Side-chain replacements in a minibinder against a phage Fe2OG dioxygenase domain

The site on this target, an Fe2OG dioxygenase domain-containing protein from Synechococcus phage ACG-2014b, posed a problem of mixed chemistry. It was built mostly of strands and loops, with oily side chains set among charged ones. A binder covering such a surface must displace water without leaving polar groups stranded.

Target sequence: MILWYGNFKLDDDTVLPLVDKLKSITSTRDKLNKLRSSYYLTNAQRPERILDSFYEEIIKGATIDLGVHHRSQYKIPYWMQVYTTDMKSHHGYHDHFDADTQLSWVHFVRPTKEKRFCFVDSNGNKTFPNQQNEGDFILFPSWAPHEVEVNTSDDERIIIAGNIMFSALDLIAPNSDVLLKTSRRHNVEEIKNGQTIHLWVTTDYEGL

Starting binder, 69 residues: MKRRVTINVLYGDTRLVFLLQYNENDEAERLRVTVRVGGREYKYRYDGITEEKAYLIIFLFILYYVYLQ

Backbone model:
């Protein structure tokens, strides 16, 4: 389910003060997951907000690569999570689907050696992406269900997660091989890698 | 009458089927997605959806399964 990825490492001189500040102003408020999170803090309270420009540049690069039009308007709310070892911390099955959120992302700031993040399909099959090493940043659709398995490592797991919330969205095909826009085309054929992409639309009615 | 729009995409052994369902007021209300790839089938259902959001989801499925593979 990964649409875009990169690697963007943060130094301990940046990360450790943020973790210390987060721990000083939060408790394990999420009794189900037993983790420390800035998700429920106001934006002014979030220690990680000093990273606004860092994530703005990453997201700008990602949206350009995905063919998001430069006139598109979006917000990038994000939060920090620390998965502690002594509390068997985890994050159960969820997604970020709502009317305003179209894309979601995770930055693996200090991951464990074990792959804990997975996508979950409608049959309950888990897929653990390879892109969850230190500094890995993955962007995926907000409708992609995912979870974080229980942290059994001796090390704390630190992530920053966020959304891209489009208030005005234009999509440009990345090249001439991408035919579908937000337009309602009826029949389209395109060639990719010597194979034809067929797209066709039918309309019917129910209730009479 | 309730309108239903079916969007089909075929590329090699990959087939995507999008069923966009409208309510009595001709407002989008549900998107169903079927993905057939590698001899497997995956299904997704999105309720309470706008038409704009539905077409964004359709575009992202096509991008992932057809253009990024």
């Amino acid at each position: 389910m990964i649409l875009w990825y990169g690697n963007f490492k943060l130094d301990d001189d940046t990360v450790l003060p943020l973790v210390d500040k987060l721990k000083s102003i939060t408790s394990t408020r999420d009794k189900l997951n037993k983790l420390r999170s800035s998700y429920y803090l106001t934006n002014a309270q979030r220690p990680e907000r000093i990273l606004d420009s860092f994530y703005e540049e990453i997201i700008k690069g990602a949206t350009i690569d995905l063919g998001v039009h430069h006139r598109s308007q979006y917000k990038i709310p994000y939060w920090m999570q620390v998965y502690t070892t002594d509390m068997k911390s985890h994050h159960g099955y969820h997604d970020h689907f709502d009317a305003d959120t179209q894309l979601s992302w995770v930055h693996f700031v200090r991951p464990t050696k074990e792959k804990r993040f997975c996508f979950v399909d409608s049959n309950g099959n888990k897929t653990f992406p390879n892109q969850q090493n230190e500094g890995d940043f993955i962007l995926f659709p907000s409708w992609a269900p995912h979870e974080v398995e229980v942290n059994t490592s001796d090390d704390e797991r630190i992530i920053i997660a966020g959304n891209i919330m489009f208030s005005a969205l234009d999509l440009i095909a990345p090249n001439s091989d991408v035919l579908l826009k937000t337009s309602r085309r009826h029949n389209v054929e395109e060639i990719k890698n010597g194979q034809t992409i067929h797209l066709w639309v039918t309309t019917d009615y129910e209730g009479l | 009458m309730k309108r239903r729009v079916t969007i089909n995409v075929l590329y090699g052994d990959t087939r995507l089927v999008f069923l966009l369902q409208y309510n009595e007021n001709d407002e989008a209300e549900r998107l169903r997605v079927t993905v057939r790839v590698g001899g497997r089938e995956y299904k997704y259902r999105y309720d309470g959806i706008t038409e704009e959001k539905a077409y964004l989801i359709i575009f992202l499925f096509i991008l992932y399964y057809v253009y990024l593979q």

All structures here were generated by a model, and all effects on binding were predicted from them, with nothing measured. Each trial made one or two replacements in the best binder so far, called the template. The first template was the starting design, which could not be placed on the target with confidence, so its residues had no assignable contacts.

Trial 1 made K53G/V66Y, both in the binder's helix. With the pair, the modelled complex seemed more loosely bound, and its pose remained uncertain. Glycine tends to destabilize helices and tyrosine needs more room than valine, so either could have been responsible.

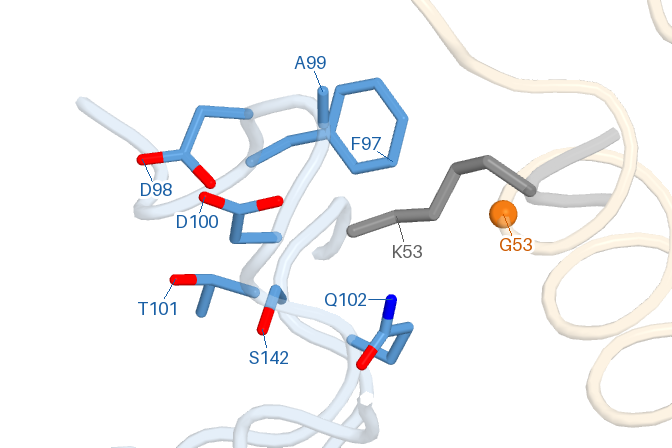
K53G near the target's Ala99, Asp100 and Gln102, with the old side chain gray, the new one orange and target residues blue. These views use one predicted model apiece and draw its polar contacts as dashes; some don't hold up in repeat predictions, and the text doesn't count them.

Trial 2 made Y67P near the end of the helix. The prediction for binding was unfavorable, again without a reliable pose. Proline removes both the aromatic ring and a backbone hydrogen-bond donor, and may have disturbed the last turn.

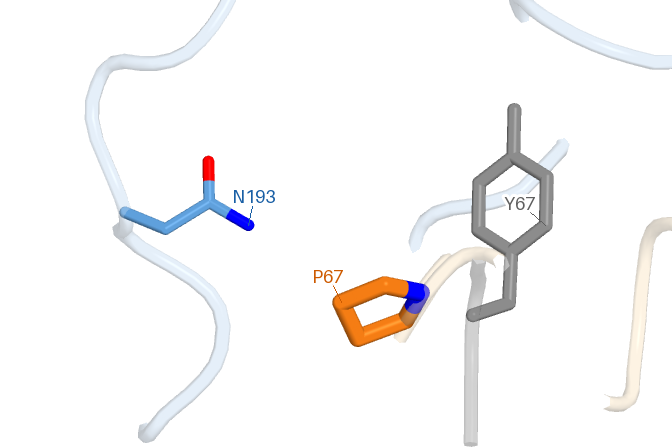
Y67P near the target's Asn193, with the old binder laid onto the new pose.

Trial 3 combined E41Y/I57A, in the fourth strand and the helix. With these replacements, the complex was expected to be about as stable as before, and the template was unchanged. Ala57 lay against the target's Phe97, while Tyr41 found no lasting partner. Two neutral changes could not be distinguished from two that cancelled.

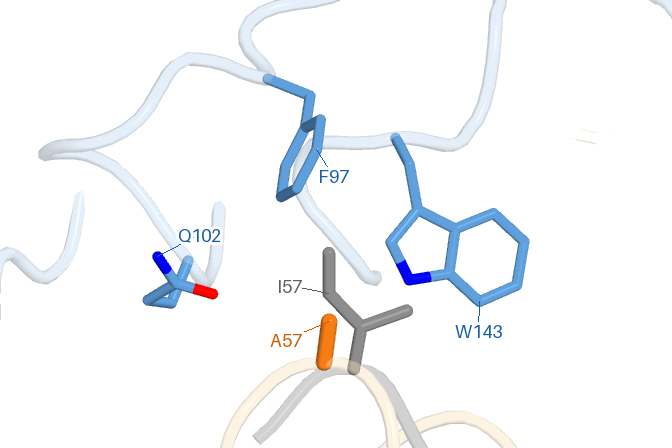
I57A beside the target's Phe97, Gln102 and Trp143.

Trial 4 made F61G/L68V, shrinking hydrophobic residues in the helix and the loop after it. This was likely a setback for predicted binding. The pose stayed unresolved, though lost nonpolar surface and another helical glycine were plausible costs.

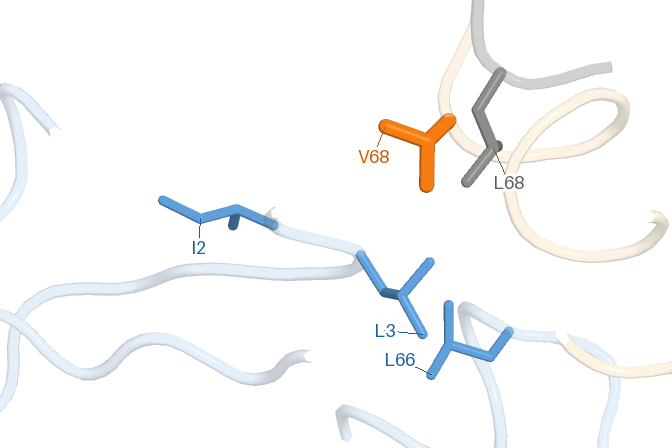
L68V near the target's Ile2, Leu3 and Leu66.

Trial 5 introduced tyrosines into the first strand and the helix with R4Y/F61Y. Against the template, the pair lowered predicted affinity. No dependable contacts emerged to show whether the lost charge or the added ring hydroxyl at 61 mattered more.

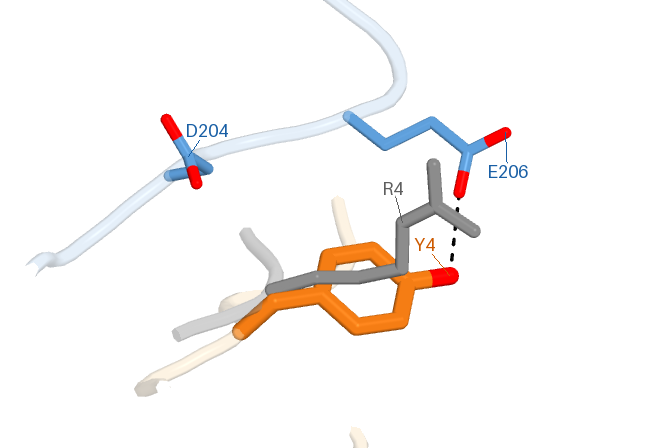
R4Y beside the target's Asp204 and Glu206.

Trial 6 made F61Y alone. The model suggested that it left the binder less potent at binding the target, still with no settled pose. The hydroxyl was therefore enough to hurt without any change to Arg4. Together with the glycine variant, this hinted that position 61 preferred a large, wholly nonpolar side chain.

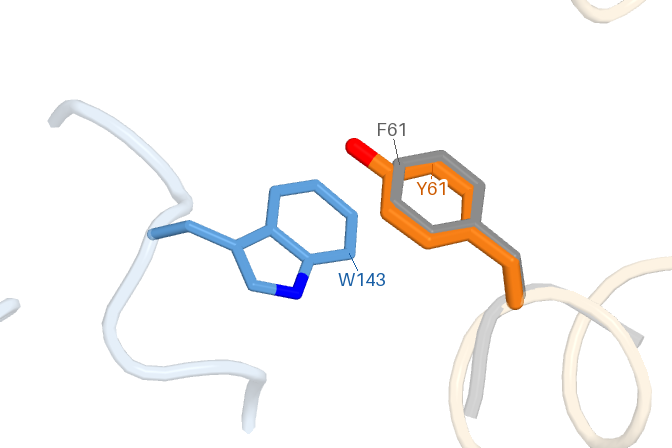
F61Y beside the target's Trp143.

Trial 7 enlarged two residues of the first strand with V5L/L10W. The modelled complex seemed more loosely bound, and its arrangement remained in doubt. Leucine favors strands less than valine does, and tryptophan may have been hard to accommodate, but neither was tested alone.

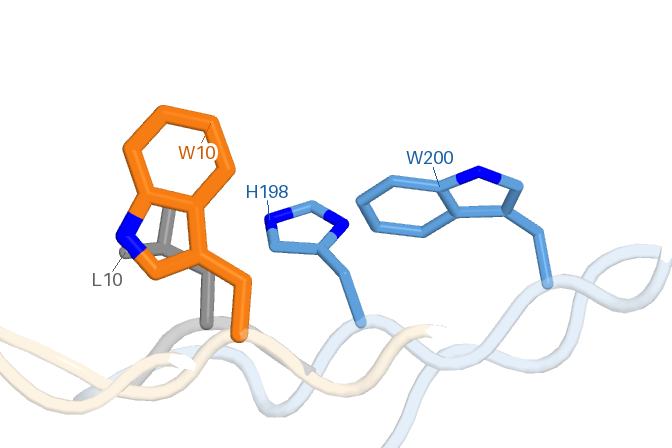
L10W beside the target's His198 and Trp200.

Trial 8 made Y46V/V66A, trimming side chains in the fourth strand and the helix. The predicted effect was unfavorable. Both replacements removed packing surface, but with no trustworthy pose that explanation remained a guess.

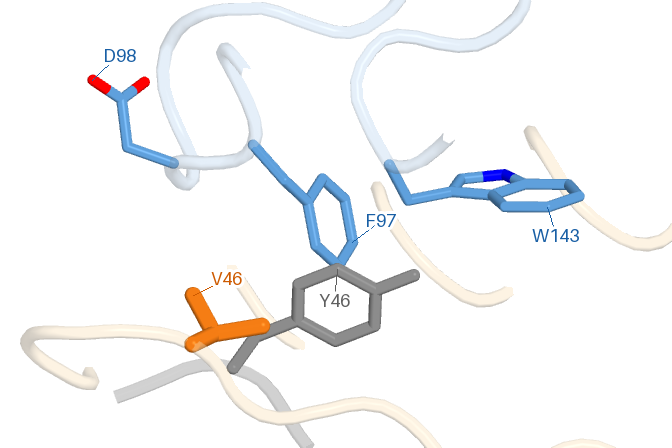
Y46V near the target's Phe97, Asp98 and Trp143.

Trial 9 made the conservative pair K2R/Y46F in the first and fourth strands, with the starting design still the template. The complex was predicted to be more stable, and this variant became the template. It also had a defined pose. The backbone of Arg2 hydrogen-bonded to that of the target's Glu206, and Phe46 rested against the target's Phe97 and Trp143. Removing a hydroxyl plausibly suited that aromatic patch, although this trial could not divide the credit.

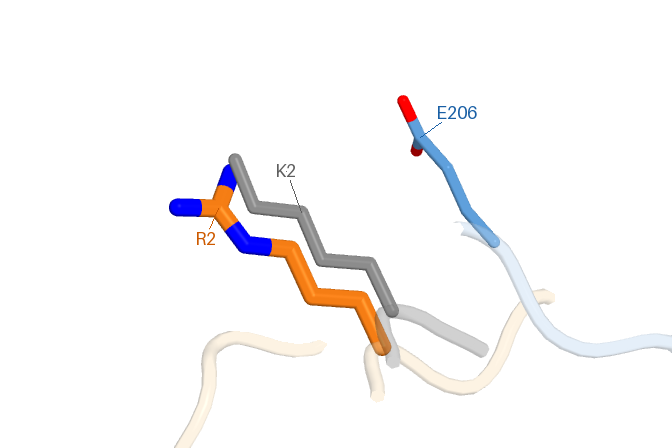
K2R beside the target's Glu206.

Trial 10 made E41K/F46L. Glu41 had no persistent contact with the target, whereas Phe46 met its Phe97 and Trp143. The pair was likely a large setback for predicted binding, and the pose became uncertain again. Leucine may have been a poor substitute for a flat ring, though the charge reversal at 41 could also have contributed.

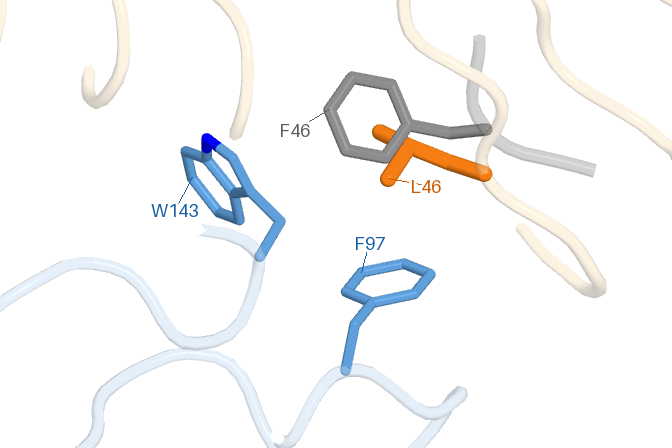
F46L beside the target's Phe97 and Trp143, with the variant laid onto the earlier design's pose.

Trial 11 made L10R. Leu10 shared a backbone hydrogen bond with the target's His198 and lay against both that residue and Trp200. Relative to the template, the replacement raised predicted affinity, and it was carried forward. Arg10 kept the backbone bond and the His198 contact, but not the contact with Trp200. Elsewhere, the binder's Tyr67 exchanged a hydrogen bond to the target's Ser176 for packing against Asn175. These contacts did not clearly explain the gain, although a partly exposed strand position might suit a long side chain with a charged tip.

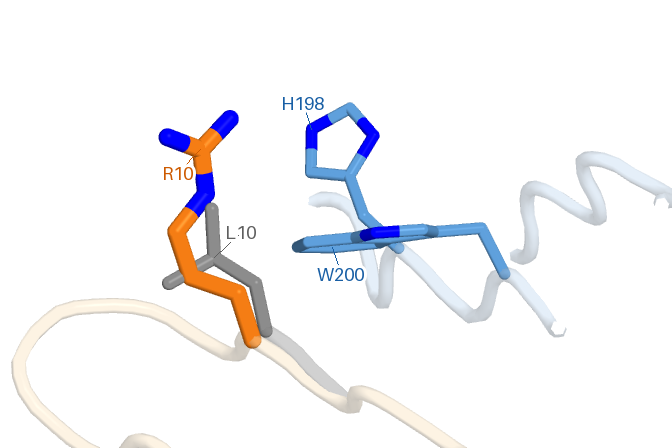
L10R beside the target's His198 and Trp200.

Trial 12 made R3K/K53E. Arg3 lay against the target's Thr203 and Tyr205, and Lys53 against its Gln102. The pair was predicted to make the binder less potent at binding, and it was dropped. Lys3 kept the same partners, Glu53 shifted to the target's Ala99, and the binder's Tyr65 picked up the target's Met1. The charge reversal was the likelier cause, since it put a carboxylate near the target's Asp98 and Asp100, but it was not isolated.

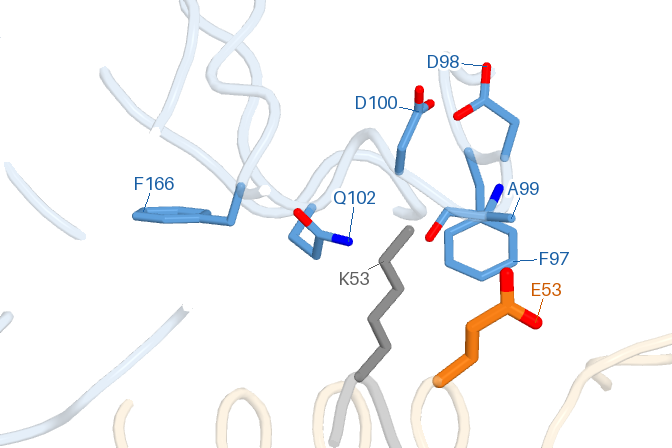
K53E among the target's Asp98, Ala99, Asp100 and Gln102.

Trial 13 made I49L in a binder loop, where Ile49 touched the target's Phe97. The modelled complex seemed much more loosely bound, and the binder could no longer be placed reliably. Because the two residues are isomers, shape was the probable issue. Isoleucine's branch near the backbone may have supported the loop or its fit against the ring.

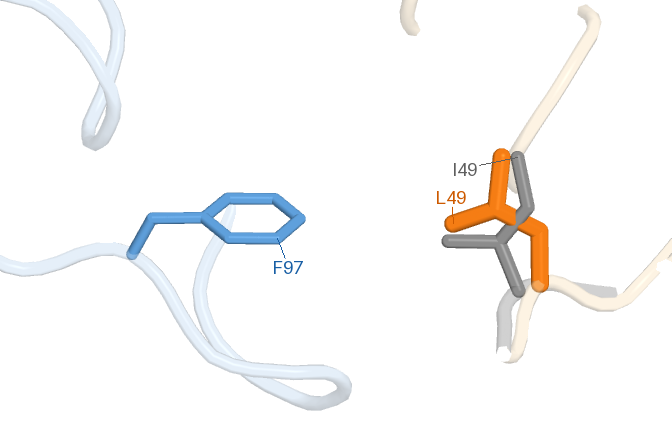
I49L beside the target's Phe97, with the variant laid onto the earlier design's pose.

Trial 14 made I62E, at a helix position that contacted the target's Leu179. The prediction was unfavorable. Glu62 only grazed the target's Leu199. The binder's Leu60 gained a contact with the target's Leu103, but Tyr64 and Tyr67 lost theirs with the target's Leu3 and Lys192, respectively. A carboxylate among leucines was probably costly to strip of water, and may have shifted the helix.

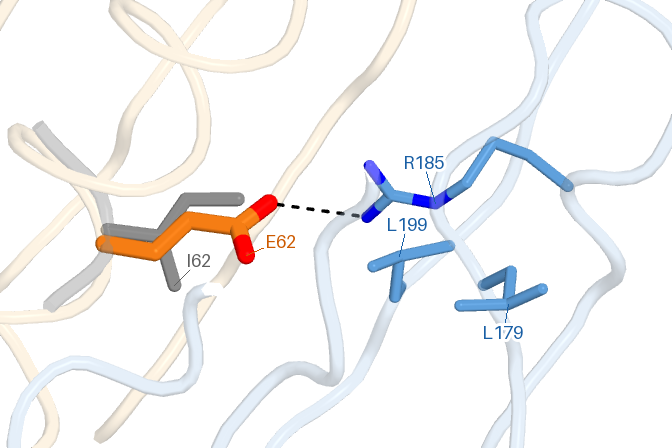
I62E near the target's Leu179, Arg185 and Leu199.

Trial 15 made R3Y/L63A. Arg3 sat against the target's Thr203 and Tyr205, while Leu63 made only glancing contact with its Leu66. With both replacements, the complex was expected to be far less stable, and no credible pose remained. Tyrosine may have fitted poorly along the strand, or alanine may have left a gap beside the helix. The pair could not separate these possibilities.

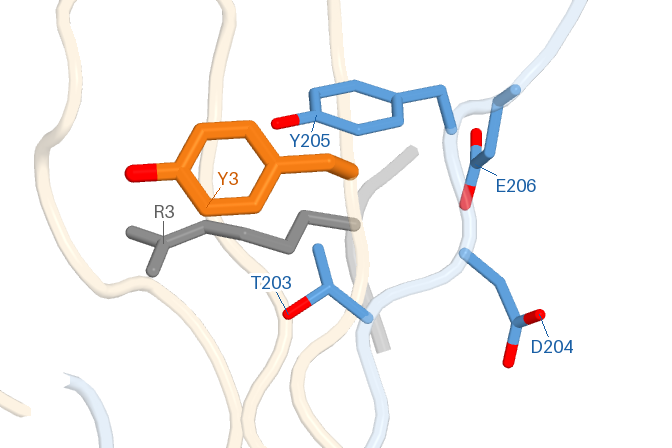
R3Y near the target's Thr203, Asp204, Tyr205 and Glu206.

Trial 16 made F59R in the helix, where Phe59 lay against the target's Ala173 and Ser176. This was likely a large improvement in predicted binding, and the variant became the template. Arg59 hydrogen-bonded to the backbone of the target's Gly67 and Ile172. The binder's Lys53 and Ile57 gained contacts with the target's Phe166 and Gln102, respectively, while Leu60 lost the target's Trp143 and Tyr67 lost its Asn175. Arginine probably succeeded by reaching backbone carbonyls in two loops and donating hydrogen bonds, which a phenyl ring cannot do.

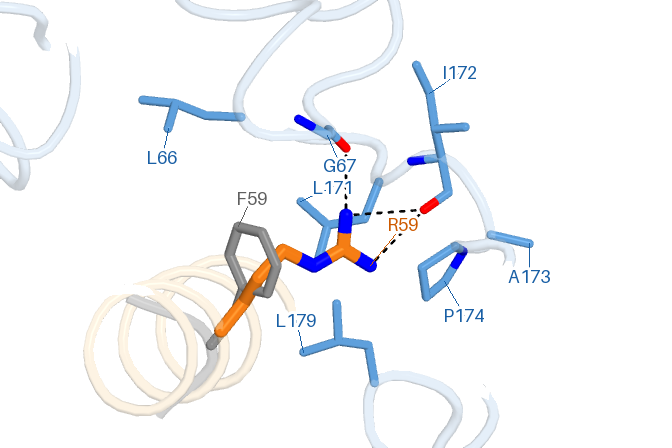
F59R among the target's Gly67, Leu171, Ile172, Ala173 and Leu179.

Trial 17 made F46Y, restoring the original residue where Phe46 met the target's Phe97 and Trp143. With the template as the baseline, it sharply lowered predicted affinity. Tyr46 kept both aromatic partners, and the only contact lost was between the binder's Ile57 and the target's Gln102. The hydroxyl was the sole chemical difference, and may have been crowded or buried without a partner. This supported Y46F as a source of the gain in trial 9.

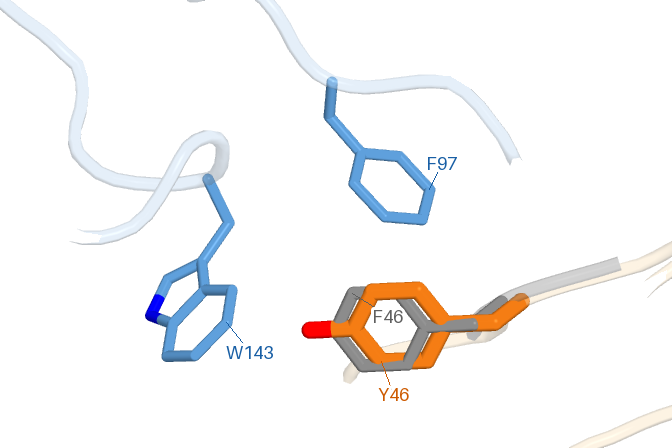
F46Y beside the target's Phe97 and Trp143.

Trial 18 made R2F/R10K. Arg2 touched the target's Glu206 and was bonded to it backbone to backbone. Arg10 had a similar bond to the target's His198 and, in this template, lay against Trp200. The pair was predicted to make the binder more potent at binding, and it was kept. Both new residues preserved those contacts. In addition, the binder's Arg15 met the target's Trp200, and the backbone of Gln69 hydrogen-bonded to the target's Lys192. The gain may have come from this small resettling, and could not be assigned to either replacement.

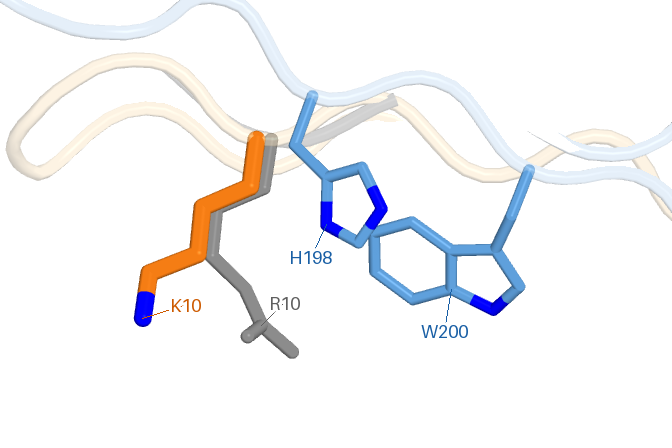
R10K beside the target's His198 and Trp200.

That variant was the best overall. It differed from the start by K2F/L10K/Y46F/F59R, had a confidently modelled interface and was predicted to bind far better.

Final binder: MFRRVTINVKYGDTRLVFLLQYNENDEAERLRVTVRVGGREYKYRFDGITEEKAYLIIRLFILYYVYLQ

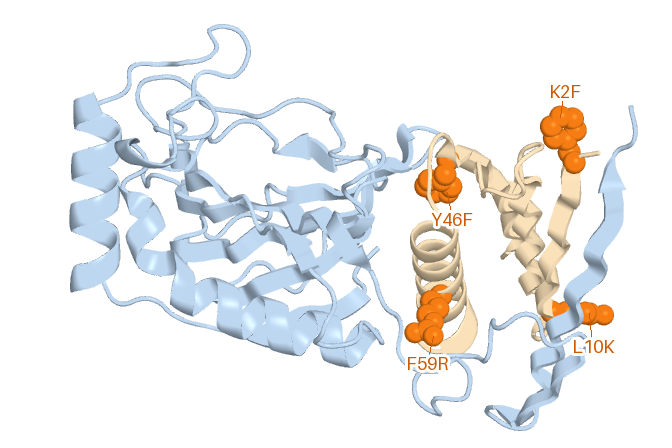
The whole final complex, with the target pale blue, the binder pale orange and side chains that differ from the start shown as orange spheres.

Taken together, the predictions favored a binder that paired a strand with the target and laid a helix alongside it. Binder positions 2, 4, 6, 8 and 10 made backbone hydrogen bonds to the target's Glu206, Asp204, Thr202, Trp200 and His198, in that order. That pairing accommodated different side chains, with arginine or phenylalanine at 2 and a long basic residue favored at 10. Arg4 added salt bridges to the target's Asp204 and Glu206.

The target's Phe97 and Trp143 favored nonpolar partners of particular shape: phenylalanine at binder positions 46 and 61, and isoleucine at 49, although that loop contact was absent from the final model. The binder's Leu56, Leu60 and Leu63 covered hydrophobic target residues including Phe166, Leu103 and Leu179, though none was varied alone. Among polar positions, the clearest preference was for arginine at 59, facing the target's backbone at Gly67 and Ile172. Lysine at 53 also appeared worth keeping, since it formed a salt bridge with the target's Asp100.

The predictions argued against a ring hydroxyl at 46 or 61, leucine at 49, an acid at 62 and proline at 67. On weaker evidence from paired replacements, they also disfavored glycine in the helix, an acid at 53 and smaller aliphatic residues at 46.